# A nanobody against an aromatic patch on a Fibrobacteraceae protein

A phenylalanine on a β-strand sits at the centre of this site, among tyrosines and other hydrophobic side chains. It belongs to the target, a major paralogous domain-containing protein from Fibrobacteraceae.

Target sequence: MMQKFQTKEEIKNEKPHTTIHRSRRRFRLRRKWLKRHVHRPRDGQTYKTVQIGNQTWMAENLNYETANSYCYEDKPANCHKYGRLYTWAAAMQACPDGWHLPSDAEWETLITAVGGEDVAGLKLKSTSGWYNDGNGTDEYGFSVLPAGYRNGDGDYLNAGKDATFWSSTEYRSYIAYSWNFCSDDETVSSGFLFVASGTPVCEV

Starting nanobody: EVQLVESGGGLVQPGRSLTLSCAASGFTLSGFDVGWYRQAPGKQRELVAAIIRGATFYADSVKGRFTISRDNAKNSIYLQMNSLRPEDTALYYCAAFSGRRKKDYWGQGTQVTVSS

Nothing here is measured experimentally; all structures and binding effects are computed. Numbering is sequential along each chain, and substitutions are always in the binder.

That phenylalanine, target F192, meets binder I52 from CDR2 and F97 from CDR3. Both chains start with an aspartate at 104.

## CDR2 and CDR3 along the target strands

Mutant 1 carries T56D and G99L. T56 in CDR2 grazes target D153 and F194, while G99 in CDR3 has no stable partner. This is likely a poorer binder than the running best, the starting design. In a shifted pose, L99 lies against target G191 and L193 and forms a backbone hydrogen bond with G191. D56 sits near target D153, so charge repulsion may outweigh those gains.

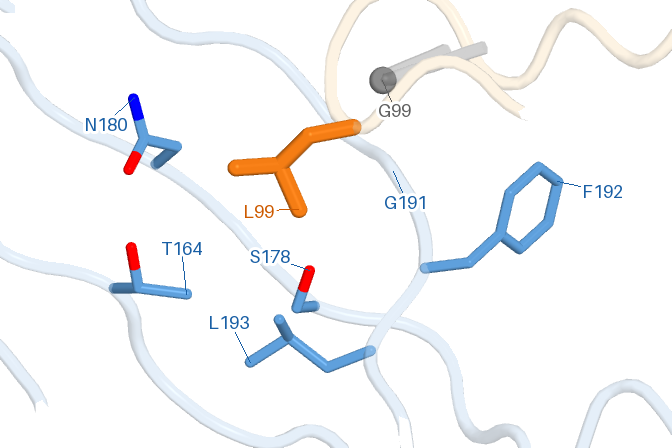
G99L near target G191 and L193, with the old binder laid onto the new pose (old side chain gray, new orange, target blue). Throughout, dashed lines are the polar contacts of just the one model drawn; the text counts only contacts that most of the models share.

Mutant 2 combines I52L and A55I in CDR2. I52 nestles among target I175, F192 and F194, and A55 touches N151 and F194. The pair is expected to weaken the complex greatly. No reliable pose emerges, so a poor fit of the reshaped side chains is only a guess.

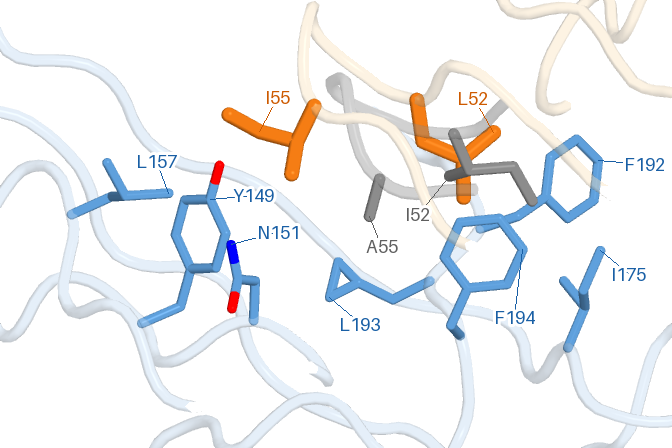
I52L and A55I with target N151, I175, F192 and F194.

Mutant 3 carries G54K and D104L. G54 in CDR2 brushes target D153, and binder D104 in CDR3 hydrogen-bonds to target Y171. The substitutions are expected to lower affinity. The pose is uncertain, but leucine's side chain cannot make that bond, and the loop may need glycine's flexibility.

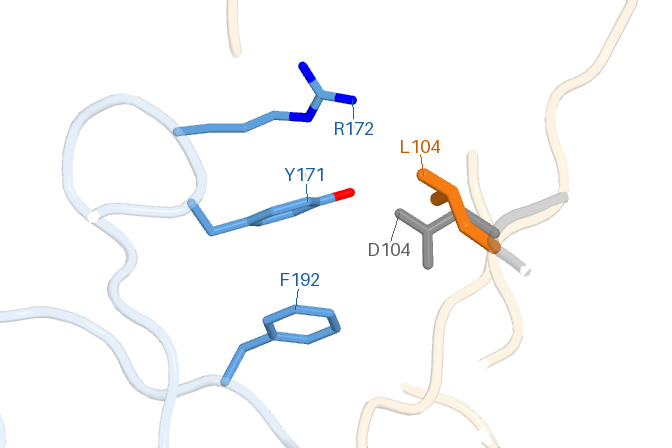
D104L near target Y171 and R172, with the mutant laid onto the earlier pose.

Mutant 4 pairs R53V with G54N. R53 in CDR2 lies along target Y149 and L193 and hydrogen-bonds to T164, while G54 skims D153. The result is likely a far poorer binder than the running best. Its placement is unreliable, though valine plausibly lacks the reach and polar tip this position uses.

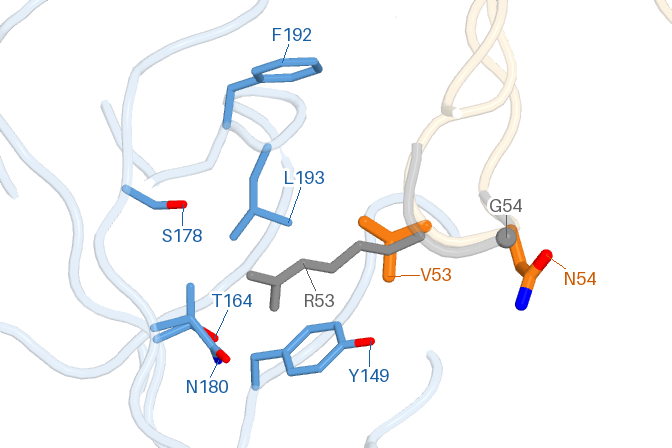
R53V and G54N with target Y149, T164 and L193.

Mutant 5 makes G99D and R101K in CDR3. G99 has no lasting contact, and R101 only brushes target W179 and S190. The pair is expected to weaken the complex. The pose shifts, and K101 gains a salt bridge to target E108 and a backbone hydrogen bond to S190. These gains do not explain the loss; perhaps D99 pays for bringing a charge near target F192.

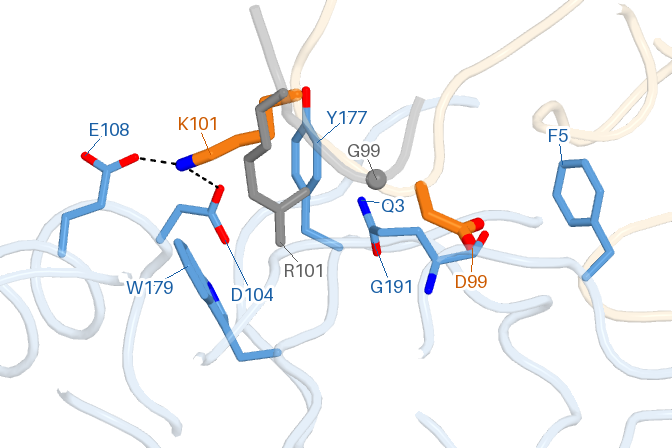
G99D and R101K with target E108, Y177, W179 and G191.

## The aromatic patch and its polar borders

Mutant 6 carries F57G and K102R. F57 in CDR2 rests on target Y174 and F194, while K102 in CDR3 has no stable partner. The substitutions are expected to raise affinity, and this becomes the running best. G57 hardly reaches target F194, and R102 remains unpaired. Elsewhere, binder L47 meets target Y174, F97 meets I175, and R100 hydrogen-bonds to S190. Removing the ring may let other residues settle closer, although neither substitution is tested alone.

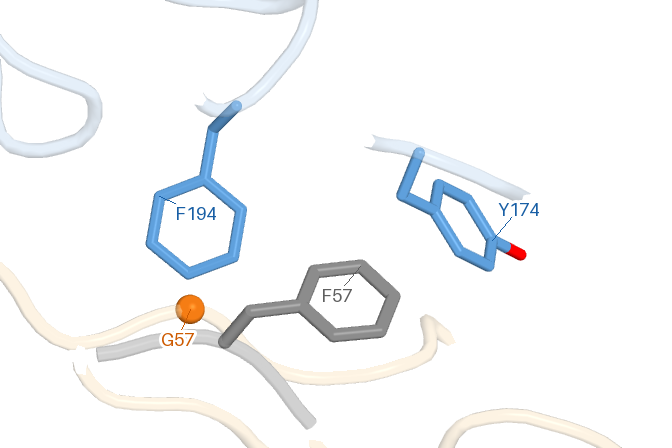
F57G with target Y174 and F194.

Mutant 7 combines R53V and T56Q. R53 touches target Y149 and L193 and now hydrogen-bonds to both T164 and N180; T56 grazes D153 and F194. This is likely a poorer binder than the running best. The pose shifts, with V53 merely brushing target F192 and Q56 brushing F194. Losing arginine's contacts probably costs more than a new salt bridge from R102 to target E108 returns.

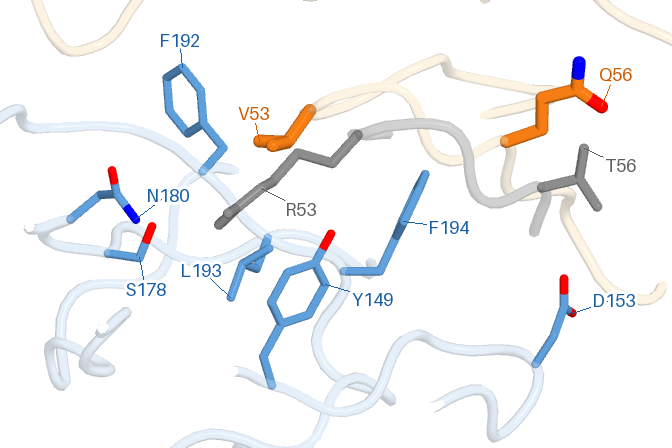
R53V and T56Q with target Y149, N180, F192 and F194.

Mutant 8 makes G99F and R100L. G99 has a backbone hydrogen bond to target Y171. R100 lies against target Y177 and W179, hydrogen-bonds to S178 and S190, and pairs with target D104. The change is expected to weaken the complex. In a shifted pose, F99 reaches target N180 and L100 only skims S189. The lost arginine network is a plausible cause, and bulk at 99 may contribute.

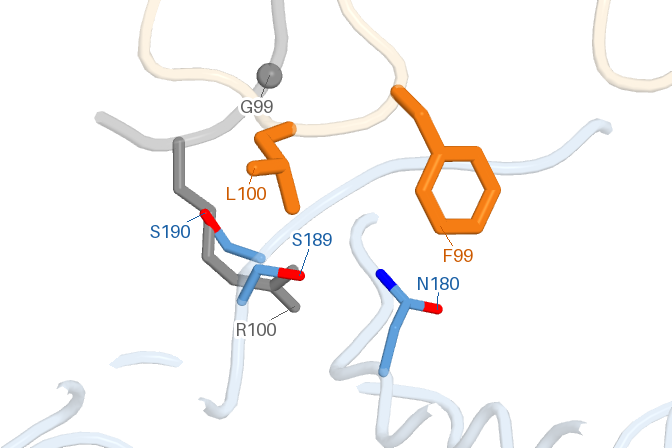
G99F and R100L near target N180, S189 and S190, with the old binder laid onto the new pose.

Mutant 9 carries R53T and D104G. R53 bonds to target T164 and N180, while binder D104 bonds to target Y171 and forms a salt bridge with R172. Affinity is expected to stay about the same, and the running best stands. T53 touches target Y149 and makes a backbone hydrogen bond to N151, while G104 holds nothing. The nanobody adopts a different pose, which may compensate, so this says little about which bonds the earlier pose can spare.

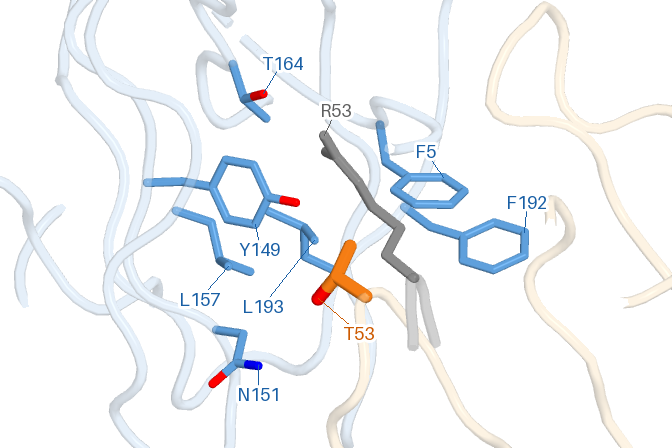
R53T with target Y149, N151 and T164.

## The flanks at target Y149 and R172

Mutant 10 pairs A55F with D104E. A55 touches target N151, and binder D104 holds target Y171 and R172. This is likely a better binder than the running best, and both substitutions carry forward. F55 rests on target L157, E104 keeps both polar partners, and R102 gains salt bridges to target D104 and E108, though R100 loses its bridge to the former. Added hydrophobic contact and rearranged charge pairs may both help.

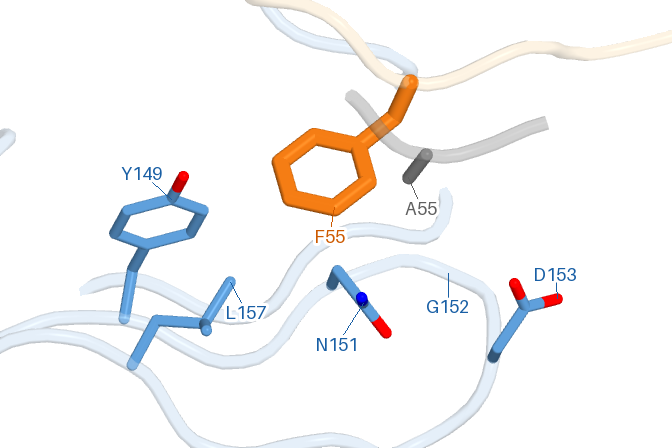
A55F with target Y149, N151 and L157.

Mutant 11 makes F55M and F97L. F55 contacts target L157, and F97 contacts Y171 and F192. The pair is expected to leave the complex about as strong, and is not kept. M55 lies against target Y149 and N151, and L97 retains both partners, though E104 loses its salt bridge. Both positions seem to tolerate a suitably shaped hydrophobic side chain without a ring.

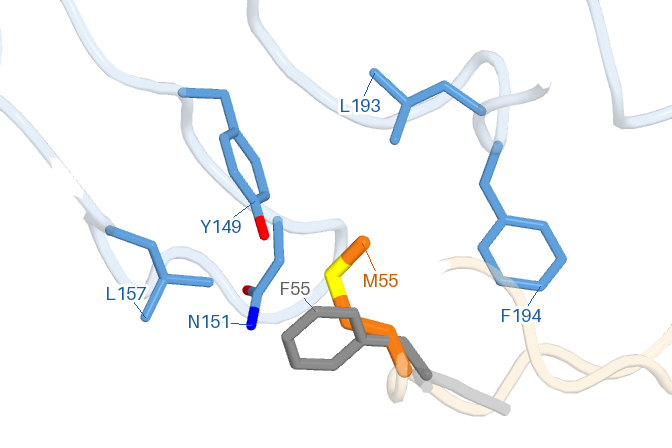
F55M with target Y149, N151 and L157.

Mutant 12 carries R102E and E104D. R102 pairs with target D104 and E108, and E104 holds target Y171 and R172. The substitutions are expected to lower affinity sharply. The pose shifts, E102 finds no partner, and binder D104 only grazes target Y171 and F192. Since aspartate serves at 104 in earlier designs, the charge reversal facing two target carboxylates is the likelier cause.

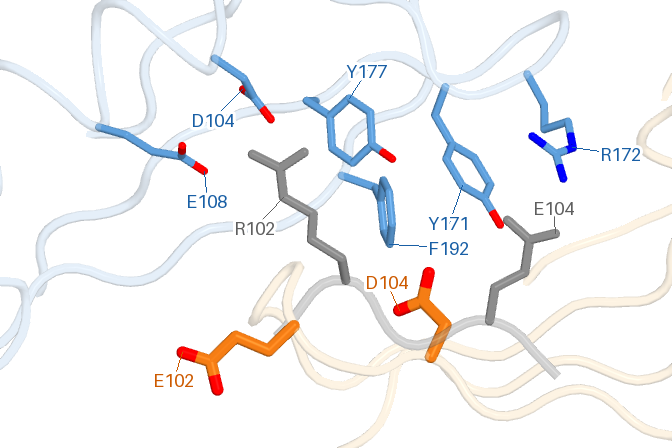
R102E and E104D with target D104, E108, Y171 and R172.

Mutant 13 combines F55V and E104A. F55 sits on target L157, and E104 bonds to Y171 and R172. This is likely a poorer binder than the running best. In a shifted pose, V55 touches target N151 and F194, while A104 makes no lasting contact. The loss may come from the missing polar bonds, the shorter reach at 55, or both.

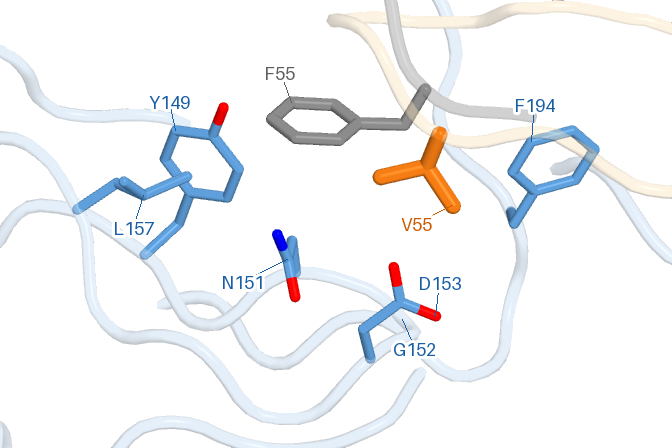
F55V with target N151, L157 and F194.

## Around target F192 and L193

Mutant 14 makes T28S and G99A. T28 in CDR1 has no stable contact, and G99 skims target Y177, S190, G191 and F192. The pair is expected to strengthen the complex and joins the running best. S28 stays unengaged, while A99 fits against those same target residues. A methyl group plausibly fills a small gap that suits leucine, aspartate and phenylalanine less well, although its effect is not isolated from T28S.

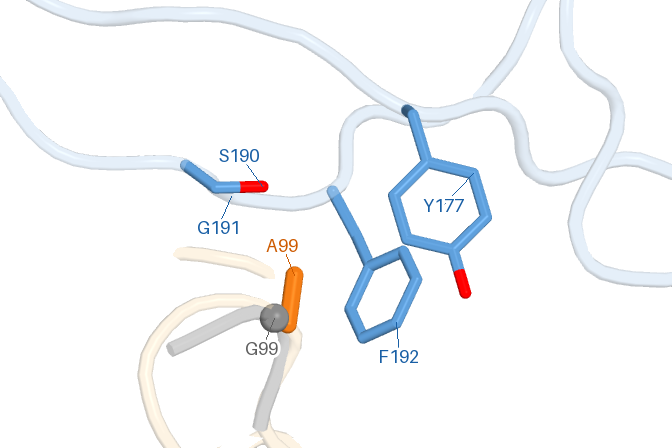
G99A with target Y177, S190, G191 and F192.

Mutant 15 carries I52D and R53W. I52 sits among target I175, F192, L193 and F194. R53 now pairs with target D162, bonds to T164 and touches L193. The substitutions are expected to lower affinity greatly. There is no dependable pose to inspect, but a carboxylate in a hydrophobic cluster and the loss of a salt bridge could each be costly.

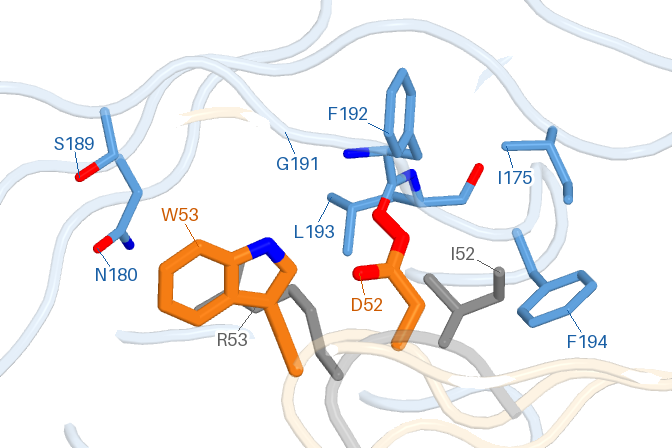
I52D and R53W with target I175, F192, L193 and F194.

Mutant 16 pairs G57L with F97M. G57 brushes target F194, and F97 lies against Y171, I175 and F192. This is likely a far poorer binder than the running best. The pose is too uncertain to show why. Renewed bulk at 57 may crowd the interface, or flexible methionine may fit less well at 97 than phenylalanine or leucine.

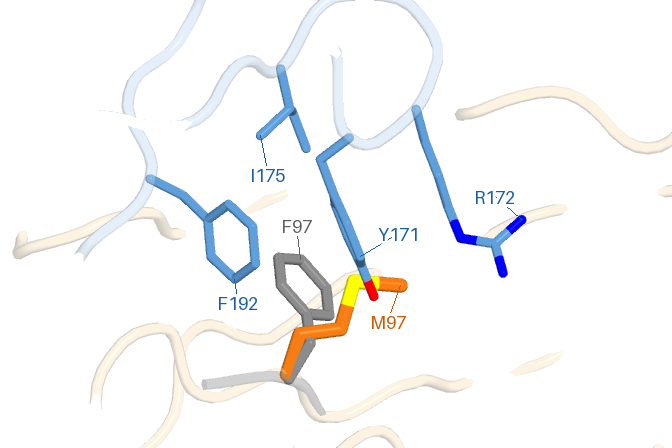
F97M near target Y171, I175 and F192, with the mutant laid onto the earlier pose.

Mutant 17 makes R53V and F55W. R53 engages target D162, T164 and L193, and F55 rests on Y149 and L157. The pair is expected to weaken the complex. W55 hydrogen-bonds to target Y149 and touches N151 and L157, but V53 scarcely reaches F192. Every mutant with R53V loses ground, which points to valine as the likelier liability.

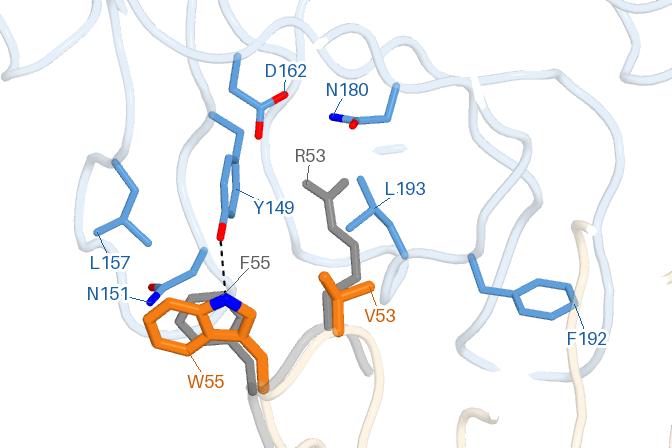
R53V and F55W with target Y149, L157, D162 and F192.

## The whole interface

The overall best is mutant 14, carrying T28S, A55F, F57G, G99A, K102R and D104E. It is predicted to bind far better than the start, and its interface is modelled with confidence.

Final sequence: EVQLVESGGGLVQPGRSLTLSCAASGFSLSGFDVGWYRQAPGKQRELVAAIIRGFTGYADSVKGRFTISRDNAKNSIYLQMNSLRPEDTALYYCAAFSARRRKEYWGQGTQVTVSS

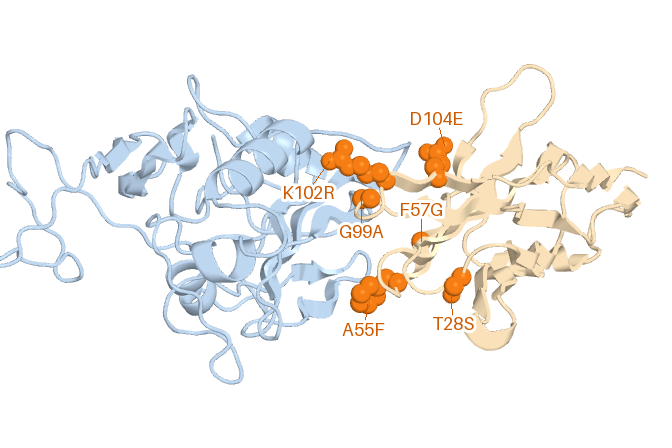
The final complex, with the target pale blue, the binder pale orange and side chains that differ from the start as orange spheres.

The predictions favor a hydrophobic centre, with binder I52 and F97 covering target I175 and F192, and F55 lying on target Y149 and L157. Methionine at 55 with leucine at 97 is tolerated. Small residues are preferred nearby: glycine at 57 and alanine at 99. From the framework, L47 meets target Y174, while Y37 and W106 meet target R172.

Around that centre, they favor long, complementary charged side chains: R53 for target D162 and T164, R102 for target E108, and E104 for target Y171 and R172. Binder R100 adds a backbone hydrogen bond to target S190.

Because the substitutions come in pairs, individual effects remain inferences. With that limit, the predictions argue against acids at 52, 99 or 102, valine at 53, bulk at 57 or 99, leucine at 100, and alanine or leucine at 104.